Engineer: The target is a DeoR family transcriptional regulator from Thermotoga, or possibly one domain of it.

Target sequence: MKEERLKEILDIVDRNGFISMKDLQEQLGVSMITVRRDVAELVKRNLVKKVHGGIRKVNYFEKETDFMKRLSINREAKEKIAQLALNFVEDGDIIFLDASTTAHIFAKHLASSQKSVHVITNNLLTAMELSKNSDISVVLLTGKVNPENLAVEGSLTIECGKKFSVKKAFVSCRGVTAEEGTYEINTMEMGIKGIFVERAEEIFVLADFSKIGKRSLAHLIPAEKIDHLITDRKPPENQYEIFREKGVEIVY

The starting design, a 63-residue minibinder: SKKAVFQAYLLLVLEGVEELEKKGKKGLIVPAAVYDPNDSSDESDEEVLEKTKKFIDAQVKAN

Co-folded model of the target and the binder:
């Protein structure tokens, strides 16, 4: 269907940053006339930019940030995690998404879905992606914008976050162990994640396989508080067993 | 539309962040923003964007 093909084009452009019209035709298996029509529609919707010889993703910030670089790292794993997480979203849900690249990719899938939800986030690019779907309400928290990840942060962000209650919190981590739980390295993110994890009915940790069994600077979420660990591969057996003993549902 | 106003707001913020970065200054402070397709707010779209632009421009000038 046309809308499914448009979503596929967006996925290709998002993963590659740029694609030529010819390569797009080859990947889609359609006529060049169809490709040009689809691209024109996406440009009209401000979802891609037409450039010499092809299309590129819309860049809302000219400097390449650390966030933008991390979007391509472990991208296949993040895509799988996003698809799995989408199955847990129900119409009417009130959700927190953290400022991670994994949560951002999940937001892209959510925005492309037919789900009707309310989302609170502290990431500018994630808020922009969610706004593309008129069935999604979006709250962007107040605060000071960190130009490296385009997230709002600081004490104002924490105080703003305290005004909200969410049913489901989807958060990343720097590492997670079955013995202790999640770890962070960015202490500015710990404050806002902590507020929403404390207030959520269900806690979803989005962590690719490389983060399982890893410790980092600071502990945030005790393992027994994690409701769902969503990952791209089955964790090592020793971690898997301990997570399950603590009541964590492992989704892969 | 409220969707377009929210998107325009986000674009203004991103432009302001980039402008401060070019001056070697710290990140922009922004108010909370809400996109709710069911909200029937009385404030006009143009007023929201004008207030946002003035708030951003003041911070850029001050630094």
């Amino acid at each position: 269907m046309k809308e499914e093909r448009l979503k596929e084009i967006l996925d290709i452009v998002d993963r590659n940053g740029f694609i030529s019209m010819k390569d797009l035709q080859e990947q889609l298996g359609v006529s060049m006339i169809t490709v040009r029509r689809d691209v024109a529609e996406l440009v009209k919707r401000n979802l891609v930019k037409k450039v010499h010889g092809g299309i590129r993703k819309v860049n809302y910030f000219e400097k390449e940030t650390d966030f933008m670089k991390r979007l391509s790292i472990n991208r296949e794993a993040k895509e799988k995690i996003a698809q799995l997480a989408l199955n847990f979203v129900e119409d009417g849900d009130i959700i927190f998404l953290d400022a991670s690249t994994t949560a951002h990719i999940f937001a892209k899938h959510l925005a492309s879905s037919q789900k009707s939800v309310h989302v609170i986030t502290n990431n500018l690019l994630t808020a922009m992606e969610l706004s593309k779907n008129s069935d999604i309400s979006v709250v962007l928290l107040t605060g000071k914008v960190n130009p490296e990840n385009l997230a709002v942060e600081g004490s104002l962000t924490i105080e703003c976050g305290k005004k909200f209650s969410v049913k489901k919190a989807f958060v990343s981590c720097r590492g997670v162990t079955a013995e202790e739980g999640t770890y962070e390295i960015n202490t500015m993110e710990m404050g806002i994640k902590g507020i929403f994890v404390e207030r959520a009915e269900e806690i979803f940790v989005l962590a690719d396989f490389s983060k399982i069994g890893k410790r980092s600077l600071a502990h945030l979420i005790p393992a027994e508080k994690i409701d769902h660990l969503i990952t791209d591969r089955k964790p090592p057996e020793n971690q898997y067993e301990i997570f399950r003993e603590k009541g964590v549902e492992i989704v892969y | 539309s409220k969707k377009a106003v929210f998107q325009a707001y986000l674009l203004l913020v991103l432009e302001g962040v980039e402008e401060l970065e070019k001056k070697g200054k710290k990140g922009l402070i922004v108010p909370a923003a809400v996109y709710d397709p069911n909200d029937s707010s009385d404030e006009s779209d143009e007023e929201v964007l004008e207030k946002t632009k003035k708030f951003i421009d003041a911070q850029v000038k001050a630094n």

Where does it sit?

Analyst: Every structure and binding outcome here comes from prediction, not measurement. The binder's first helix lies across a largely hydrophobic surface that includes target Y60, F61, L124, A127 and M128. A loop and a short strand then make backbone hydrogen bonds along the target's V138 to V145 stretch. Each round mutates the parent sequence, meaning the best design so far, and a mutation is kept only if it ranks better.

Engineer: What does E21I do?

Analyst: Binder E21, on the first helix, forms a salt bridge with target K63 and rests against P147. With isoleucine, predicted binding is weaker. The variant cannot be placed reliably, so its contacts offer no explanation, though the position may need a polar side chain.

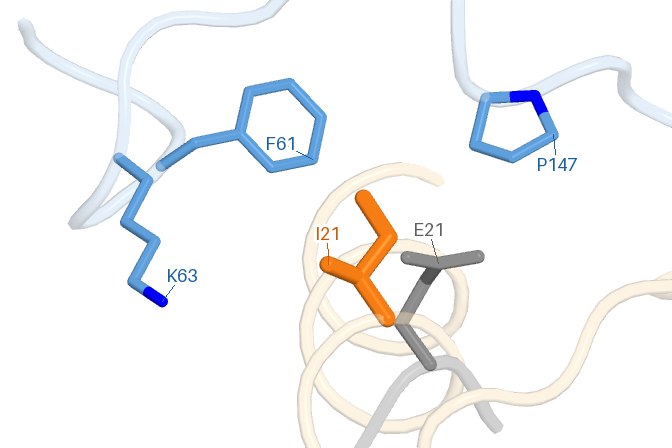
E21I near target F61, K63 and P147, with the old side chain gray, the new one orange and target residues blue. Throughout, dashed lines are the polar contacts of just the one model drawn; the discussion ignores those that don't recur across predictions.

Engineer: And K3R, at the start of that helix?

Analyst: K3 lies against target K132 and hydrogen-bonds to its backbone. The mutation ranks about the same. Arginine keeps that bond, touches target S131 and forms a salt bridge with E3, but it also approaches the target's positive R45. Attraction and repulsion may cancel.

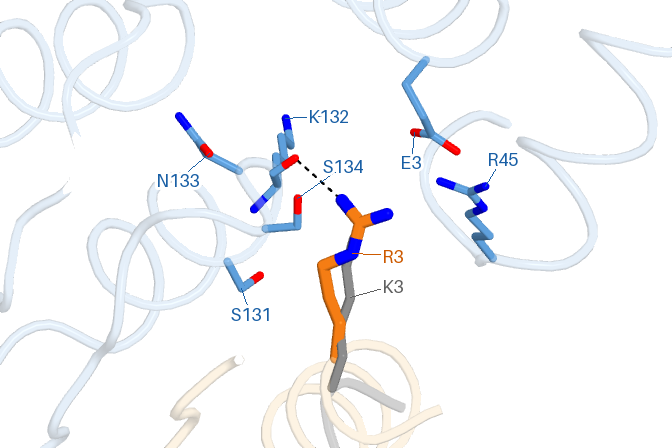
K3R with target E3, R45, S131, K132, N133 and S134.

Engineer: What about E21R?

Analyst: This reverses the charge of the glutamate that pairs with target K63 and touches P147. Predicted affinity increases, and E21R enters the parent sequence. Arginine forms a salt bridge with target E148, hydrogen-bonds to the backbone of K63 and E64, and lies against T65 and P147. Its long side chain, tipped with several hydrogen-bond donors, probably helps by linking two target loops.

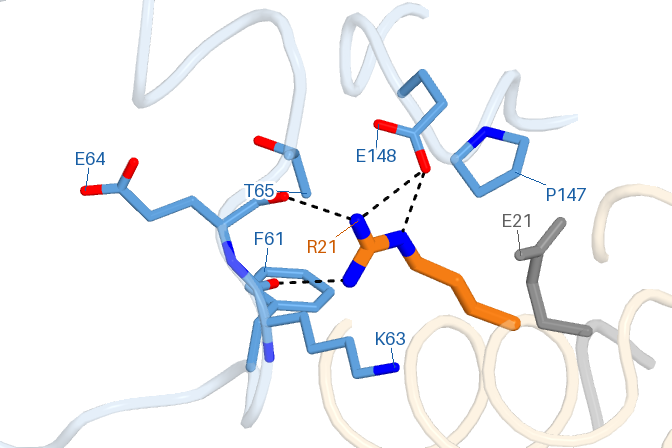
E21R among target F61, K63, E64, T65, P147 and E148.

Engineer: How does G16A fare?

Analyst: G16 sits in the first helix without lasting target contact. Alanine is predicted to boost binding and is kept. It makes no steady contact either, although binder R21 now touches target F61. Alanine favors a helix much more than glycine does, so it may steady the helix that presents the binding residues.

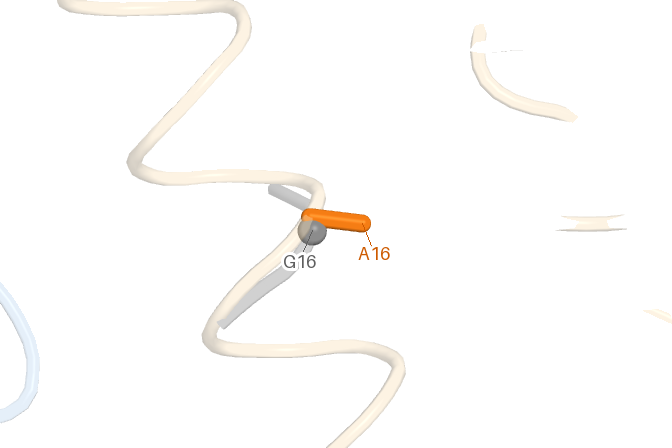
G16A, with no target residue close enough to draw.

Engineer: What happens with V34I?

Analyst: V34, on the binder's strand, leans on target V139. Predicted binding is essentially unchanged, so valine stays. Isoleucine meets the same residue, and its extra carbon apparently finds nothing more to cover.

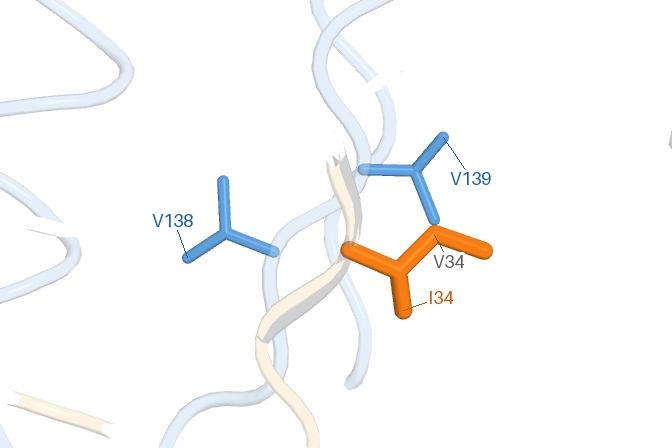
V34I beside target V138 and V139.

Engineer: And V13L?

Analyst: V13 faces out from the first helix onto target L124. This round is a predicted loss. Leucine only grazes target L124 and L140, while the binder's loop loses the contacts of I29 with target K144 and A32 with target T142. The longer side chain may fit poorly and shift the loop.

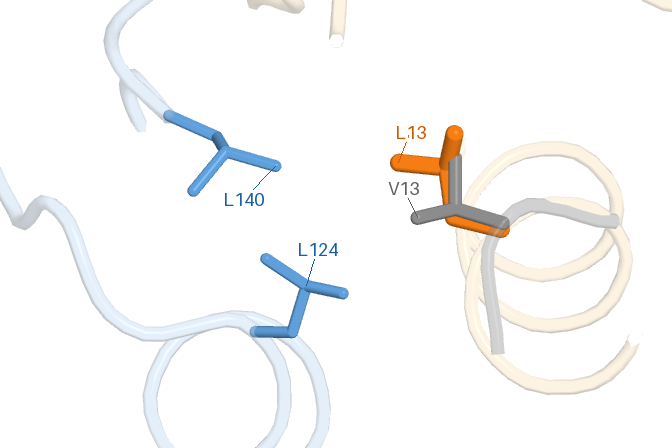
V13L with target L124 and L140.

Engineer: What does K22F give?

Analyst: In the parent sequence, K22 of the first helix lies against target E62 and forms a salt bridge with it. Phenylalanine ranks worse. The ring still touches E62 but cannot pair with its charge, which is the likely cost.

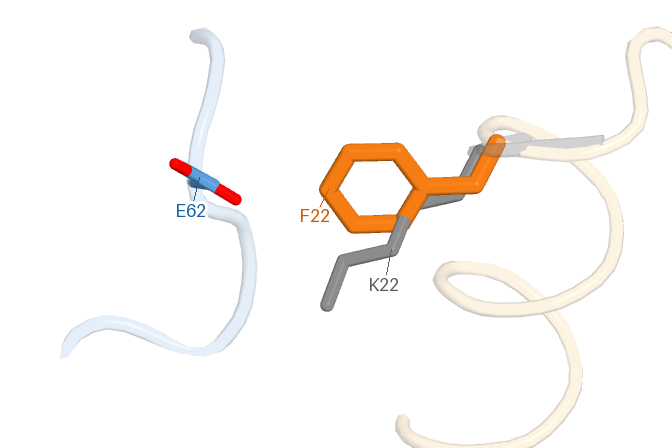
K22F next to target E62.

Engineer: How about A32F, in the loop?

Analyst: A32 rests on target T142. Predicted affinity decreases. The ring reaches target V139, C160 and F164 instead, while binder I29 leaves target K144 and binder Q7 loses a hydrogen bond to the backbone of target S131. Making room for the ring may disturb the surrounding fit, so touching more residues need not help.

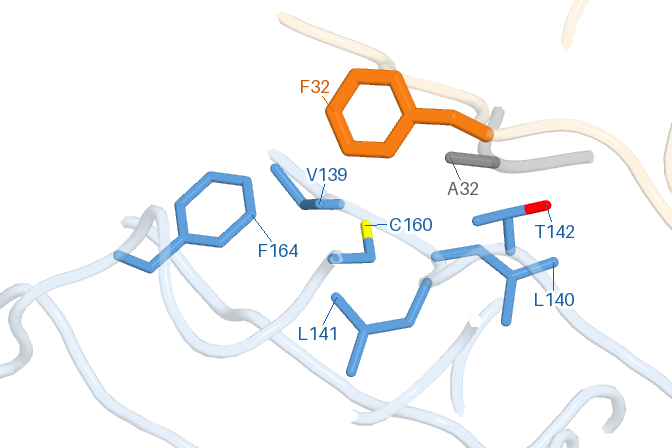
A32F among target V139, L140, L141, T142, C160 and F164.

Engineer: Back on the first helix, what does L11R do?

Analyst: L11 contacts target N46, Y60 and M128. The variant ranks level with the parent sequence and is not kept. Arginine retains N46 and Y60 but gives up M128, while binder E15 and E18 pick up contact with target Y60. These shifts may offset each other.

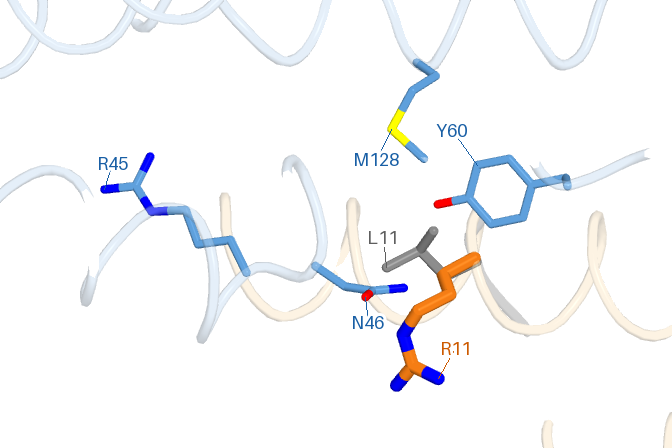
L11R with target R45, N46, Y60 and M128.

Engineer: And L14D, one turn along?

Analyst: L14 nestles among target Y60, F61, L124 and L125. Aspartate is predicted to diminish binding. It hydrogen-bonds to the backbone of Y60 and F61 but loses both target leucines, and binder L11 parts from target N46 and Y60. The new bonds probably cannot repay the cost of putting a charge into a hydrophobic patch.

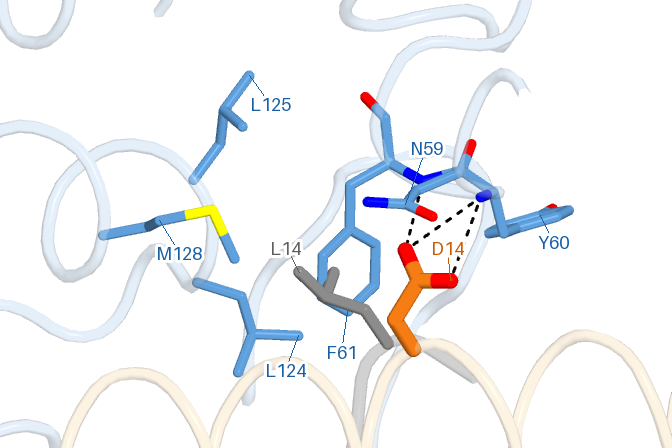
L14D among target N59, Y60, F61, L124, L125 and M128.

Engineer: What comes of R21K?

Analyst: R21 currently touches target F61, T65 and P147, bonds to the K63 backbone and pairs with E148. Predicted binding is weaker with lysine. Of those interactions, only the salt bridge survives. This suggests that positive charge alone is not enough, and that arginine's broad, flat tip matters for both hydrogen bonding and surface contact.

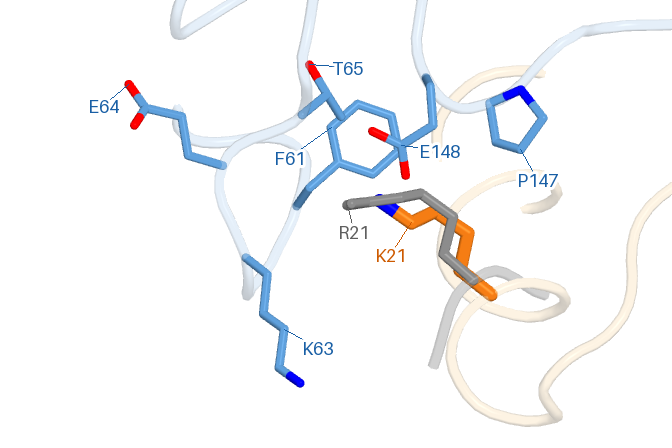
R21K with target F61, K63, E64, T65, P147 and E148.

Engineer: What about T52F?

Analyst: T52 belongs to the binder's second helix and has no persistent contact with the target. Predicted affinity holds about steady, so threonine remains. Phenylalanine does not engage the target either, and the interface contacts are unchanged.

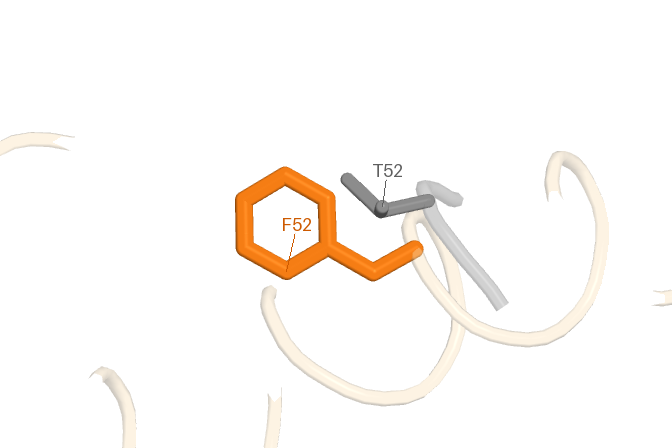
T52F, with no target residue near enough to show.

Engineer: How does K26Y compare?

Analyst: K26, in the binder's loop, touches target P147. There is no clear predicted gain or loss. Tyrosine touches the same proline, and although aromatic rings often stack well on proline, this one seems to offer no more than lysine's carbon chain.

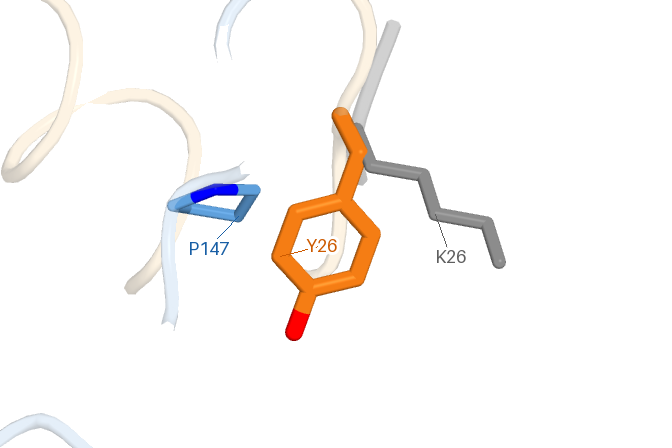
K26Y beside target P147.

Engineer: And I29Y, in the same loop?

Analyst: I29 lies along target K144. The mutation ranks about the same and is set aside. Tyrosine adds contact with target G143 and L156, but binder Q7 loses its bond to the backbone of target S131, perhaps balancing the added surface.

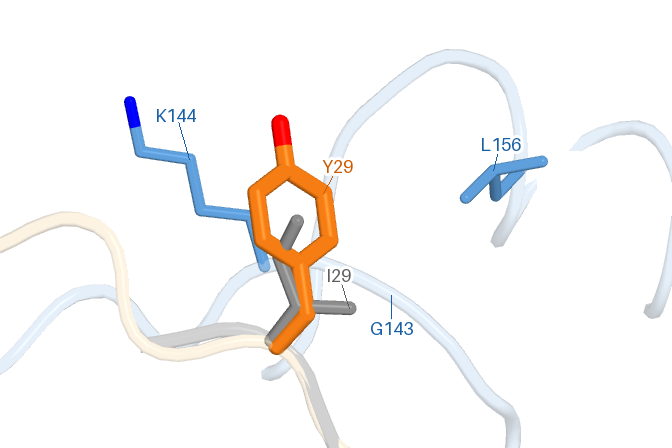
I29Y with target G143, K144 and L156.

Engineer: What does L12R do?

Analyst: L12 is on the first helix, with no stable target contact. Predicted binding is stronger, and L12R joins the parent sequence. Arginine has no stable contact either, and binder R21 stops touching target F61, so the contacts do not explain the gain. A charged side chain may simply suit this position better if it faces solvent.

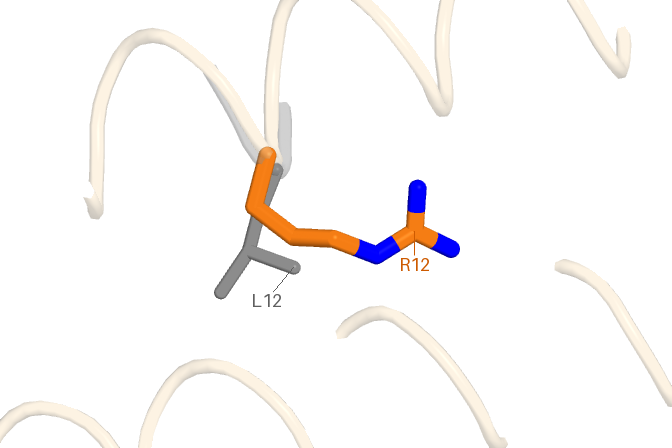
L12R, with no target residue within drawing range.

Engineer: How does F6I turn out?

Analyst: F6, early in the first helix, sits against target S131 and V138. The result is a predicted loss. Isoleucine only brushes those residues, and binder A32 loses contact with target T142. The shorter, branched side chain probably cannot span the gap that the ring fills.

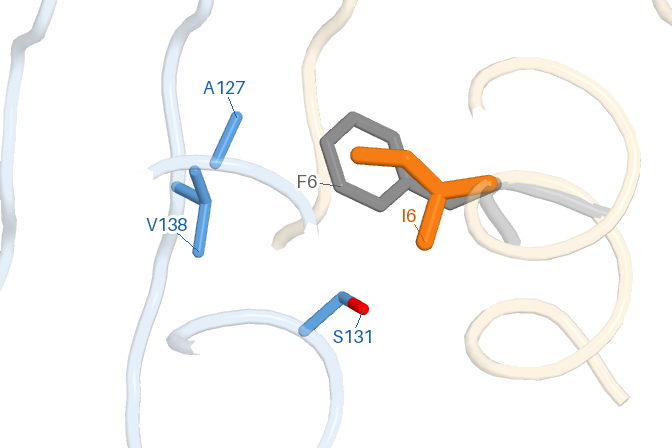
F6I near target A127, S131 and V138.

Engineer: And T52Y?

Analyst: T52, on the second helix, still has no steady partner on the target. Tyrosine ranks better and is kept. It makes no lasting target contact itself, though binder K3 gains contact with target S131 and binder Q7 with target M128. The effect is presumably indirect. Since phenylalanine makes no difference here, the hydroxyl may matter, but that round uses a parent sequence without L12R, so the comparison is imperfect.

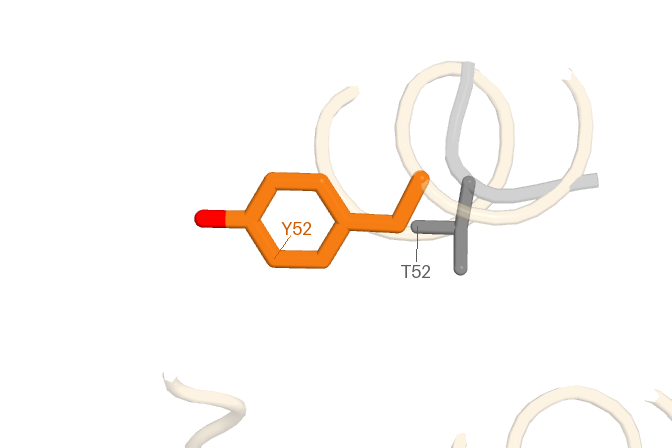
T52Y, with no target residue close enough to appear.

Engineer: Which design is best overall?

Analyst: The one carrying L12R/G16A/E21R/T52Y. It ranks far better than the starting design, and its interface is predicted with confidence.

Its sequence: SKKAVFQAYLLRVLEAVEELRKKGKKGLIVPAAVYDPNDSSDESDEEVLEKYKKFIDAQVKAN

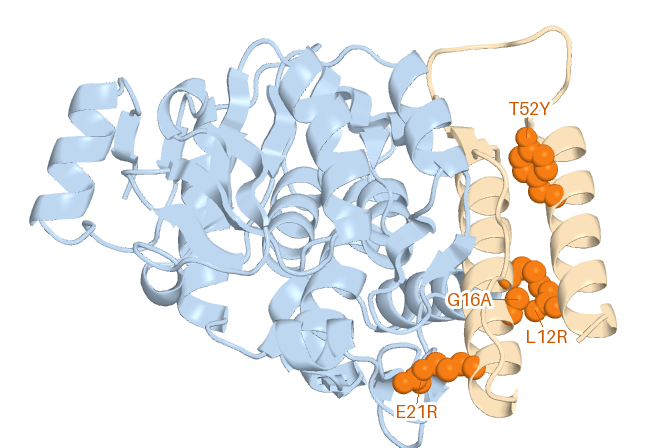
The whole final complex, with the target pale blue, the binder pale orange and the side chains that differ from the start as orange spheres.

Engineer: So what does this target want from a binder?

Analyst: The predictions favor a helix with a closely fitted hydrophobic face. On the binder, that means an aromatic ring at F6 against target S131 and V138, a compact V13 against target L124, and a nonpolar L14 among target Y60, F61, L124 and L125. Binder L10 and V17 complete that face, though no round tests them. Alongside it, binder L28, V30, A33 and Y35 bond through their backbone to the target's V138 to V145 stretch.

At the far end of the helix, the predictions favor arginine at binder position 21, reaching both target E148 and the backbone around K63, and lysine at 22, paired with target E62. Away from the interface they favor R12, A16 and Y52, which may act through the binder's own structure.

The changes to avoid, going by predicted binding, are aspartate at 14, isoleucine at 6, extra bulk such as leucine at 13 or phenylalanine at 32, and hydrophobic replacements at 21 or 22. Even lysine falls short of arginine at 21. Binder positions 3, 11, 26, 29 and 34 tolerate the substitutions tried, but show no predicted gain from them.